Researcher: The target is an N-acetyltransferase domain-containing protein from Actinomycetes: MVDLRAEMFEAMGVDASDESWRRAACEWFEMRLDDPDFGIFVVEEGGAVVASAVGAIRDAAPSPSCPAGRDVLINNVCTAPVYRGRGHGSAAFDAVLTWARRTGVQRAELMATEGGRSIYERAGFVEIGSAAMRAML

The starting design is a 64-residue minibinder: MRGLIIIIRAPNPQIRADDEGYFYIYVNGVLIVKFNDDFEVEPAPGARVEVDEDRRRVDIYYEQ

In silico complex, binder last:
Amino acid sequence: MVDLRAEMFEAMGVDASDESWRRAACEWFEMRLDDPDFGIFVVEEGGAVVASAVGAIRDAAPSPSCPAGRDVLINNVCTAPVYRGRGHGSAAFDAVLTWARRTGVQRAELMATEGGRSIYERAGFVEIGSAAMRAML
Amino acid sequence: MRGLIIIIRAPNPQIRADDEGYFYIYVNGVLIVKFNDDFEVEPAPGARVEVDEDRRRVDIYYEQ
Repeated sequence: MVDLRAEMFEAMGVDASDESWRRAACEWFEMRLDDPDFGIFVVEEGGAVVASAVGAIRDAAPSPSCPAGRDVLINNVCTAPVYRGRGHGSAAFDAVLTWARRTGVQRAELMATEGGRSIYERAGFVEIGSAAMRAML
Repeated sequence: MRGLIIIIRAPNPQIRADDEGYFYIYVNGVLIVKFNDDFEVEPAPGARVEVDEDRRRVDIYYEQ
């Protein structure tokens, strides 16, 4: 198995020092390599992961903006700091969005960072009226 | 449609796709490979592509 996933996390700015966390993440990706509900896209340069994006299909109740009740959450859109501004993040994002369009779902969502906002807006993402909220349980 | 792991080992790649399920990889404006999620691959001269269908993985190598 290519040890690509550990390099992906470091390229995504994630502290990889906790071995148990890294092992769980590697298993998570490995279980989804052959899962049609996931699209995992990685860009490497010089043998290191420099950008990534992941799409995951979600099941939800039908709604006016998503009558089929299935949409895509796009996450892990990351570019290694030294490669930012070189187009690698756009390539990975374009790939995951292309995958999502081919799944037949009618809606894609993401939580946007300020650094990625223009990329997402050019792809047709608009700010929704509700804030994302998180609680640690 | 099935998800894919696409690994691009090339300088500054750009990825585009069409509505027929194909992905197009460019380096410096030059198309180096076209492929789809059924692993039908059309590499340009100088590009090497490795496929692992069981892992749904496409590795693309290009060095100019």

Where does it sit?

Modeller: Its first strand pairs with the target strand running from Ile40 to Glu44, and its second lies against the target helix bearing Ala91, Ala95 and Thr98. All structures and outcomes here are computed, and none has been checked by experiment. Each mutant is compared with the template, the best design so far.

Researcher: In the binder's first strand, Leu4 makes a backbone hydrogen bond with target Ile40. By your best estimate, does L4I strengthen, weaken or preserve binding?

Modeller: Weakens it, by this estimate, and the mutant has no reliable pose. Branching nearer the backbone may fit poorly, though the contacts don't establish that.

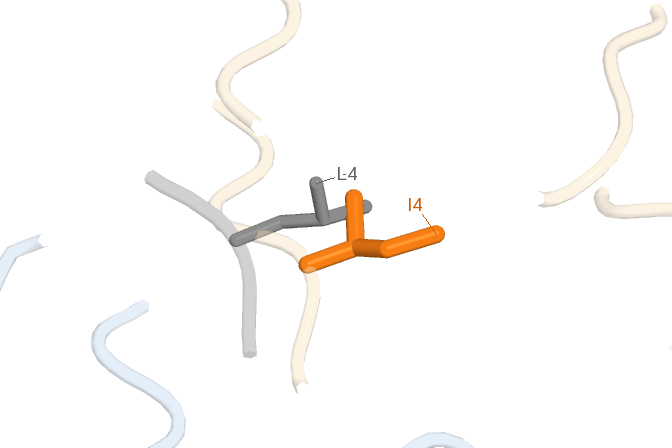
Close-up of L4I, old side chain gray and new orange; target residues, blue in these views, are too distant to be drawn. Throughout, dashed lines are the polar contacts of just the one model drawn; the description keeps to bonds found in a majority of the models.

Researcher: Second-strand Ile15 rests on target Ala91 and Ala95, while loop residue Asp19 has no steady contact. Is I15L with D19K a predicted improvement?

Modeller: Yes, a large one, and it becomes the template. Leu15 packs against target Val43, His88 and Ala91 and forms a backbone hydrogen bond with Arg86. Lys19 only grazes target Thr98 and Arg102. Leucine may seat the strand better, but neither mutation is tested alone.

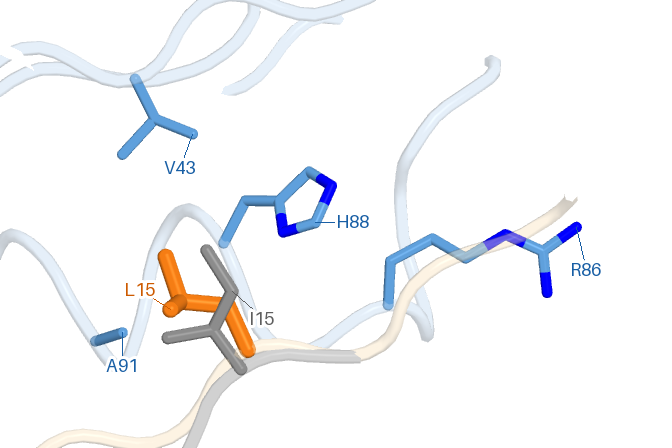
I15L, with the old binder laid onto the new pose, beside target Val43, Arg86, His88 and Ala91.

Researcher: Binder Arg2 forms a salt bridge and a hydrogen bond with target Asp34, and Leu15 sits as you describe. Would you expect R2L with L15F to destabilise the complex?

Modeller: Yes, it is likely much less stable. Leu2 touches target Asp34 and Pro36 but makes neither bond. Phe15 meets target Val43, Ala91 and Ala95, losing His88 and the backbone bond to Arg86. Either loss could be responsible.

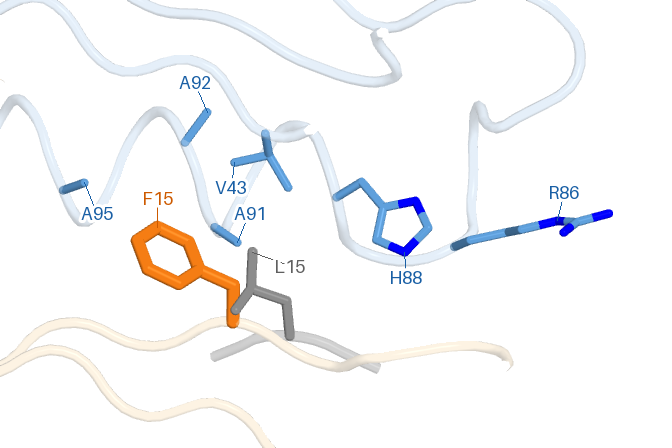
L15F beside target Val43, Arg86, His88, Ala91, Ala92 and Ala95.

Researcher: Asp18, in the binder's second strand, just brushes target Thr98. Is D18E a predicted improvement or regression?

Modeller: A large regression, with no dependable pose. So faint a contact doesn't explain why one extra methylene costs so much.

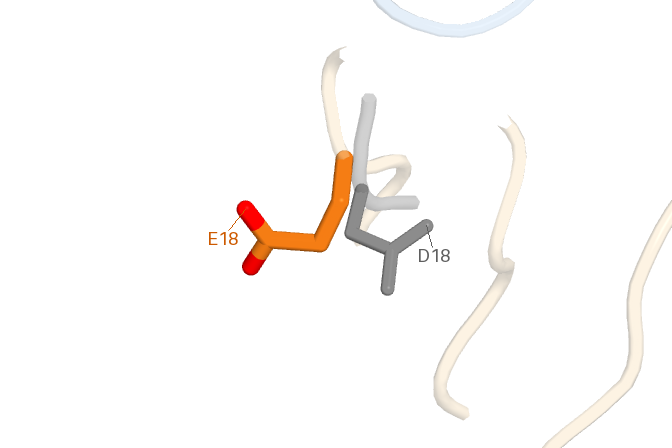
Close-up of D18E, with no target residue near enough to draw.

Researcher: Back to Leu15, against target Val43, His88 and Ala91. Is the L15Y mutant predicted to bind more tightly than the template?

Modeller: No, far less tightly, and it cannot be placed with confidence. Taken with the phenylalanine mutant, this suggests too little room for a large ring between the target's strand and helix.

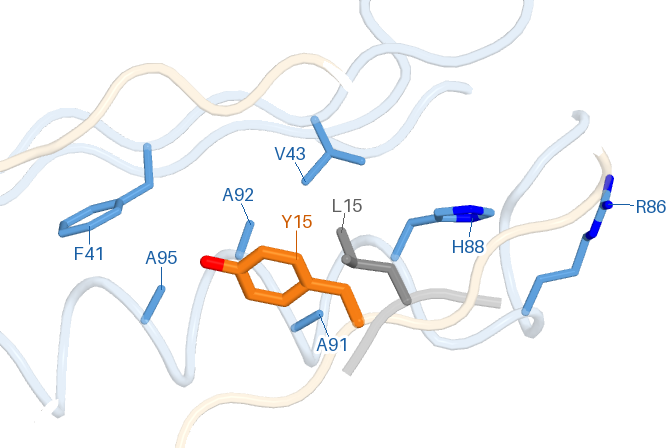
L15Y beside target Phe41, Val43, Arg86, His88, Ala91, Ala92 and Ala95.

Researcher: First-strand Ile8 shares a backbone hydrogen bond with target Glu44. Which is predicted to bind more tightly, I8Y or the template?

Modeller: The template, by far. The mutant has no convincing pose, perhaps because tyrosine crowds the end of the strand pairing.

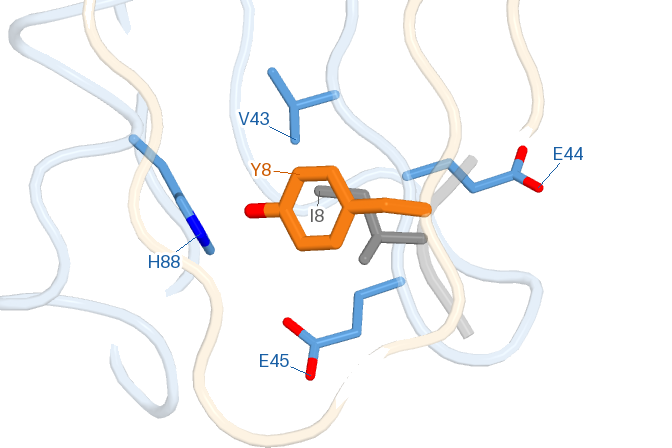
I8Y beside target Val43, Glu44, Glu45 and His88.

Researcher: Gln14, in the binder's second strand, leans on target Arg86. What is your estimate for Q14R?

Modeller: It strengthens predicted binding and becomes the template. Arg14 still packs against Arg86 and adds a hydrogen bond to the backbone of target Gly85. That bond presumably outweighs having two positive charges close together.

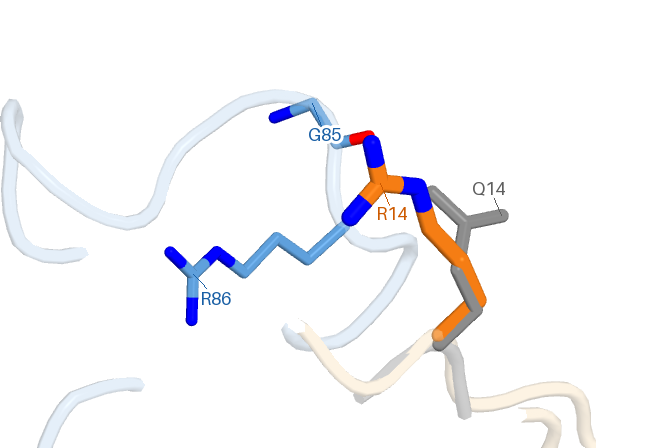
Q14R beside target Gly85 and Arg86.

Researcher: First-strand Ile5 touches the target's Met1, Leu33 and Val42. Does I5Y improve predicted binding?

Modeller: Yes, and it is carried forward. Tyr5 lies across target Val42, Glu44 and Val49 and hydrogen-bonds to Glu44. Binder Gly3 also gains a backbone bond to target Leu33, and binder Leu4 now meets Phe41. A ring with a polar tip seems to suit this partly greasy, partly acidic surface.

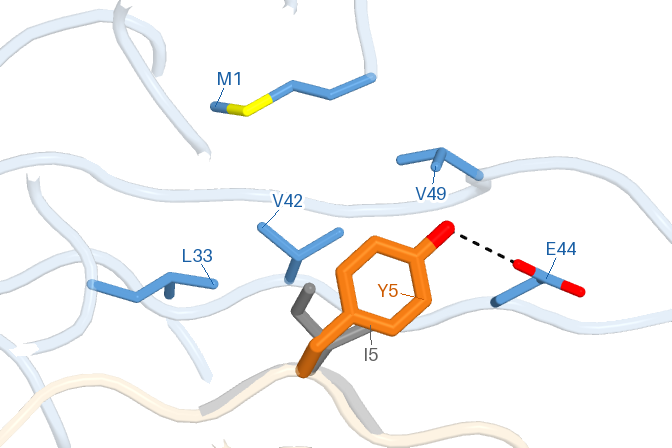
I5Y beside target Met1, Leu33, Val42, Glu44 and Val49.

Researcher: Binder Leu4 now also makes backbone bonds to target Ile40 and Val42, and Arg56, in the seventh strand, rests on target Leu33 and Asp34. Would you expect L4M with R56K to destabilise the complex?

Modeller: Yes, it is likely destabilised. Met4 keeps leucine's contacts, and Lys56 forms a salt bridge with Asp34 but leaves Leu33. Binder Arg2 and Gly3 lose their bonds to the target backbone, so the N-terminus may loosen. I can't separate the two mutations.

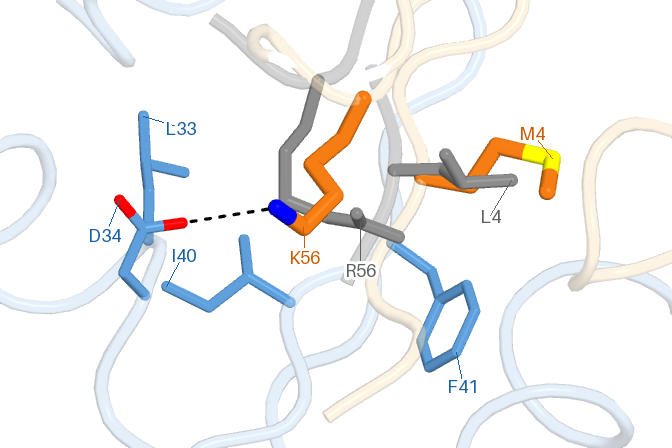
L4M and R56K beside target Leu33, Asp34, Ile40 and Phe41.

Researcher: Binder Ile6 makes backbone bonds with target Val42 and Glu44. Is I6F a predicted gain or loss?

Modeller: A large loss. Phe6 keeps both bonds and adds contact with target Val43, but binder Arg2, Leu4 and Tyr5 lose their packing against Pro36, Phe41 and Val49 respectively. The ring may nudge the strand out of place.

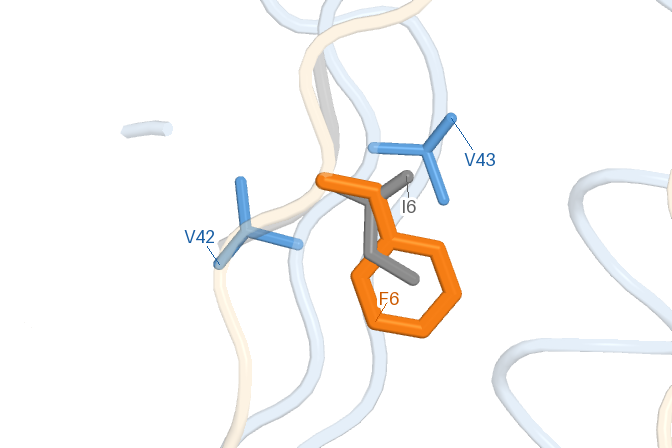
I6F beside target Val42 and Val43.

Researcher: Its neighbour Ile7 lies against target Glu44. Should I7P bind more tightly than the template?

Modeller: No, the prediction is much weaker binding. Pro7 still touches Glu44, but binder Tyr5 loses target Val49. Proline lacks a backbone NH and probably distorts the strand.

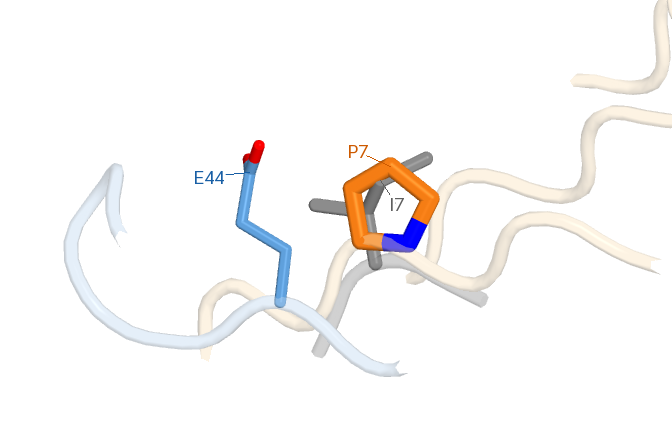
I7P beside target Glu44.

Researcher: Binder Leu4 pairs with the target strand beside Phe41, and loop residue Pro13 touches target Glu45. Which is predicted to bind more tightly, L4K with P13A or the template?

Modeller: The template, by a wide margin; the mutant has no trustworthy pose. A charge beside Phe41 could be costly, as could a floppier loop.

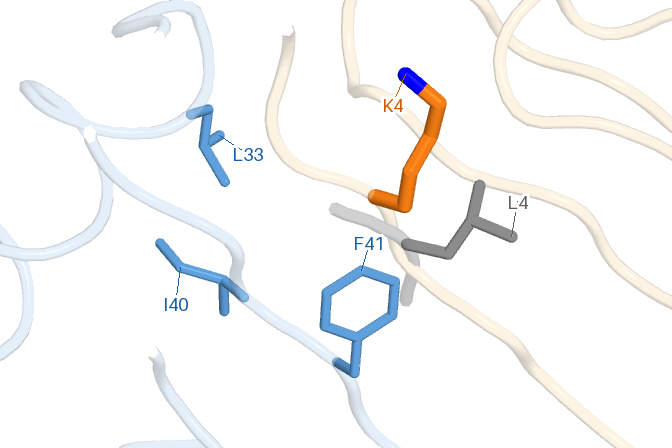
L4K beside target Leu33, Ile40 and Phe41.

Researcher: The binder's Met1 nestles among target Phe41, Ala95, Thr98, Trp99 and Arg102, while Arg14 bonds to target Gly85. Does M1Q with R14Y strengthen, weaken or preserve binding, by your estimate?

Modeller: Weakens it greatly, by this estimate. Gln1 only skims target Pro36 and Trp99, and Tyr14 touches target Arg86 and Gly87 without the Gly85 bond. Polar glutamine probably suits methionine's largely hydrophobic pocket poorly, but both mutations may contribute.

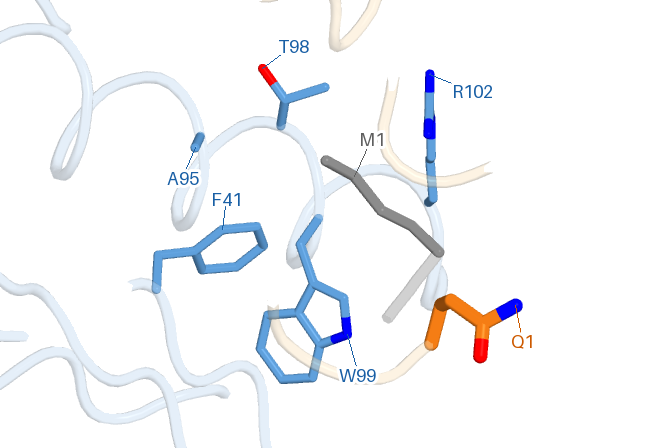
M1Q beside target Phe41, Ala95, Thr98, Trp99 and Arg102.

Researcher: Return to binder Ile6, backbone-paired with target Val42 and Glu44. Is I6R a predicted improvement?

Modeller: No, a severe regression, with no reliable pose. Like phenylalanine, arginine may be too large here, and its charge could be awkward to bury.

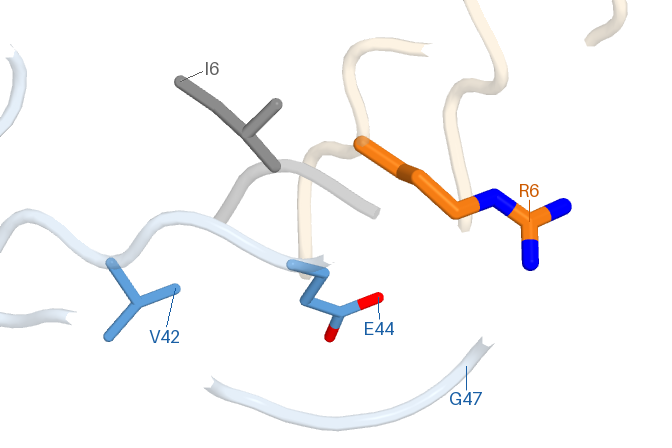
I6R beside target Val42, Glu44 and Gly47.

Researcher: Binder Arg14 packs against target Arg86 and bonds to Gly85. Would you expect R14W to destabilise the complex?

Modeller: Yes, probably severely. Trp14 covers target Gly85, Arg86 and Gly87, but the hydrogen bond goes, as it does with tyrosine. This loop seems to favor a flexible polar side chain over a ring.

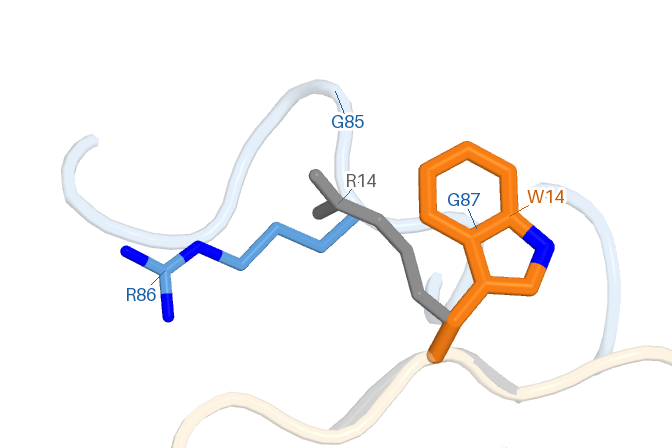
R14W beside target Gly85, Arg86 and Gly87.

Researcher: Phe23, in the binder's third strand, contacts target Phe41 and Ala95. Is F23Y a predicted improvement or regression?

Modeller: A regression. Tyr23 keeps Ala95 but loses Phe41, and binder Gly3, Tyr5 and Arg56 each give up a contact. The hydroxyl may fit badly in this hydrophobic patch.

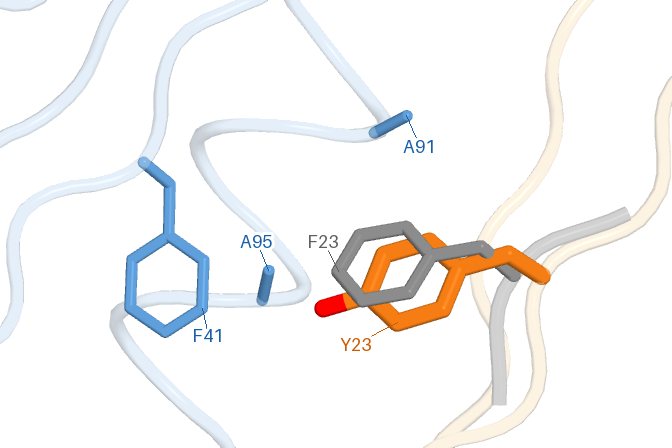
F23Y beside target Phe41, Ala91 and Ala95.

Researcher: Which design comes out best overall?

Modeller: The one carrying I15L, D19K, Q14R and I5Y. It has a confidently modelled interface and is predicted to bind far better than the start: MRGLYIIIRAPNPRLRADKEGYFYIYVNGVLIVKFNDDFEVEPAPGARVEVDEDRRRVDIYYEQ

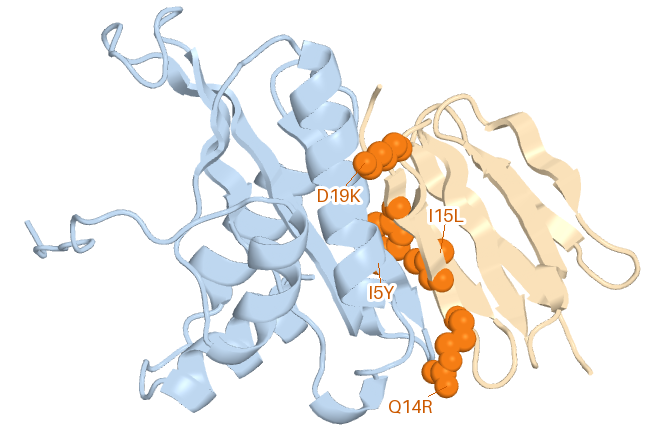
The final complex, target pale blue and binder pale orange, with side chains that differ from the start as orange spheres.

Researcher: What does this target want from a binder?

Modeller: The predictions favor a regular strand whose backbone pairs with target Ile40, Val42 and Glu44, using leucine at binder position 4 and isoleucine at 6, 7 and 8. Tyrosine at 5 adds packing and a hydrogen bond to Glu44. On the helix side, they favor Leu15 against target Val43, His88 and Ala91, with Met1 and Phe23 around target Phe41 and Ala95. At the edges, binder Arg2 pairs with target Asp34 and Arg14 reaches target Gly85, though the evidence for Arg2 and Met1 comes from double mutants.

They disfavor large rings at binder positions 6, 8, 14 and 15, arginine at 6 and proline at 7. Even the conservative L4I, D18E and F23Y lower predicted binding, so chemical similarity is a poor guarantee of fit here.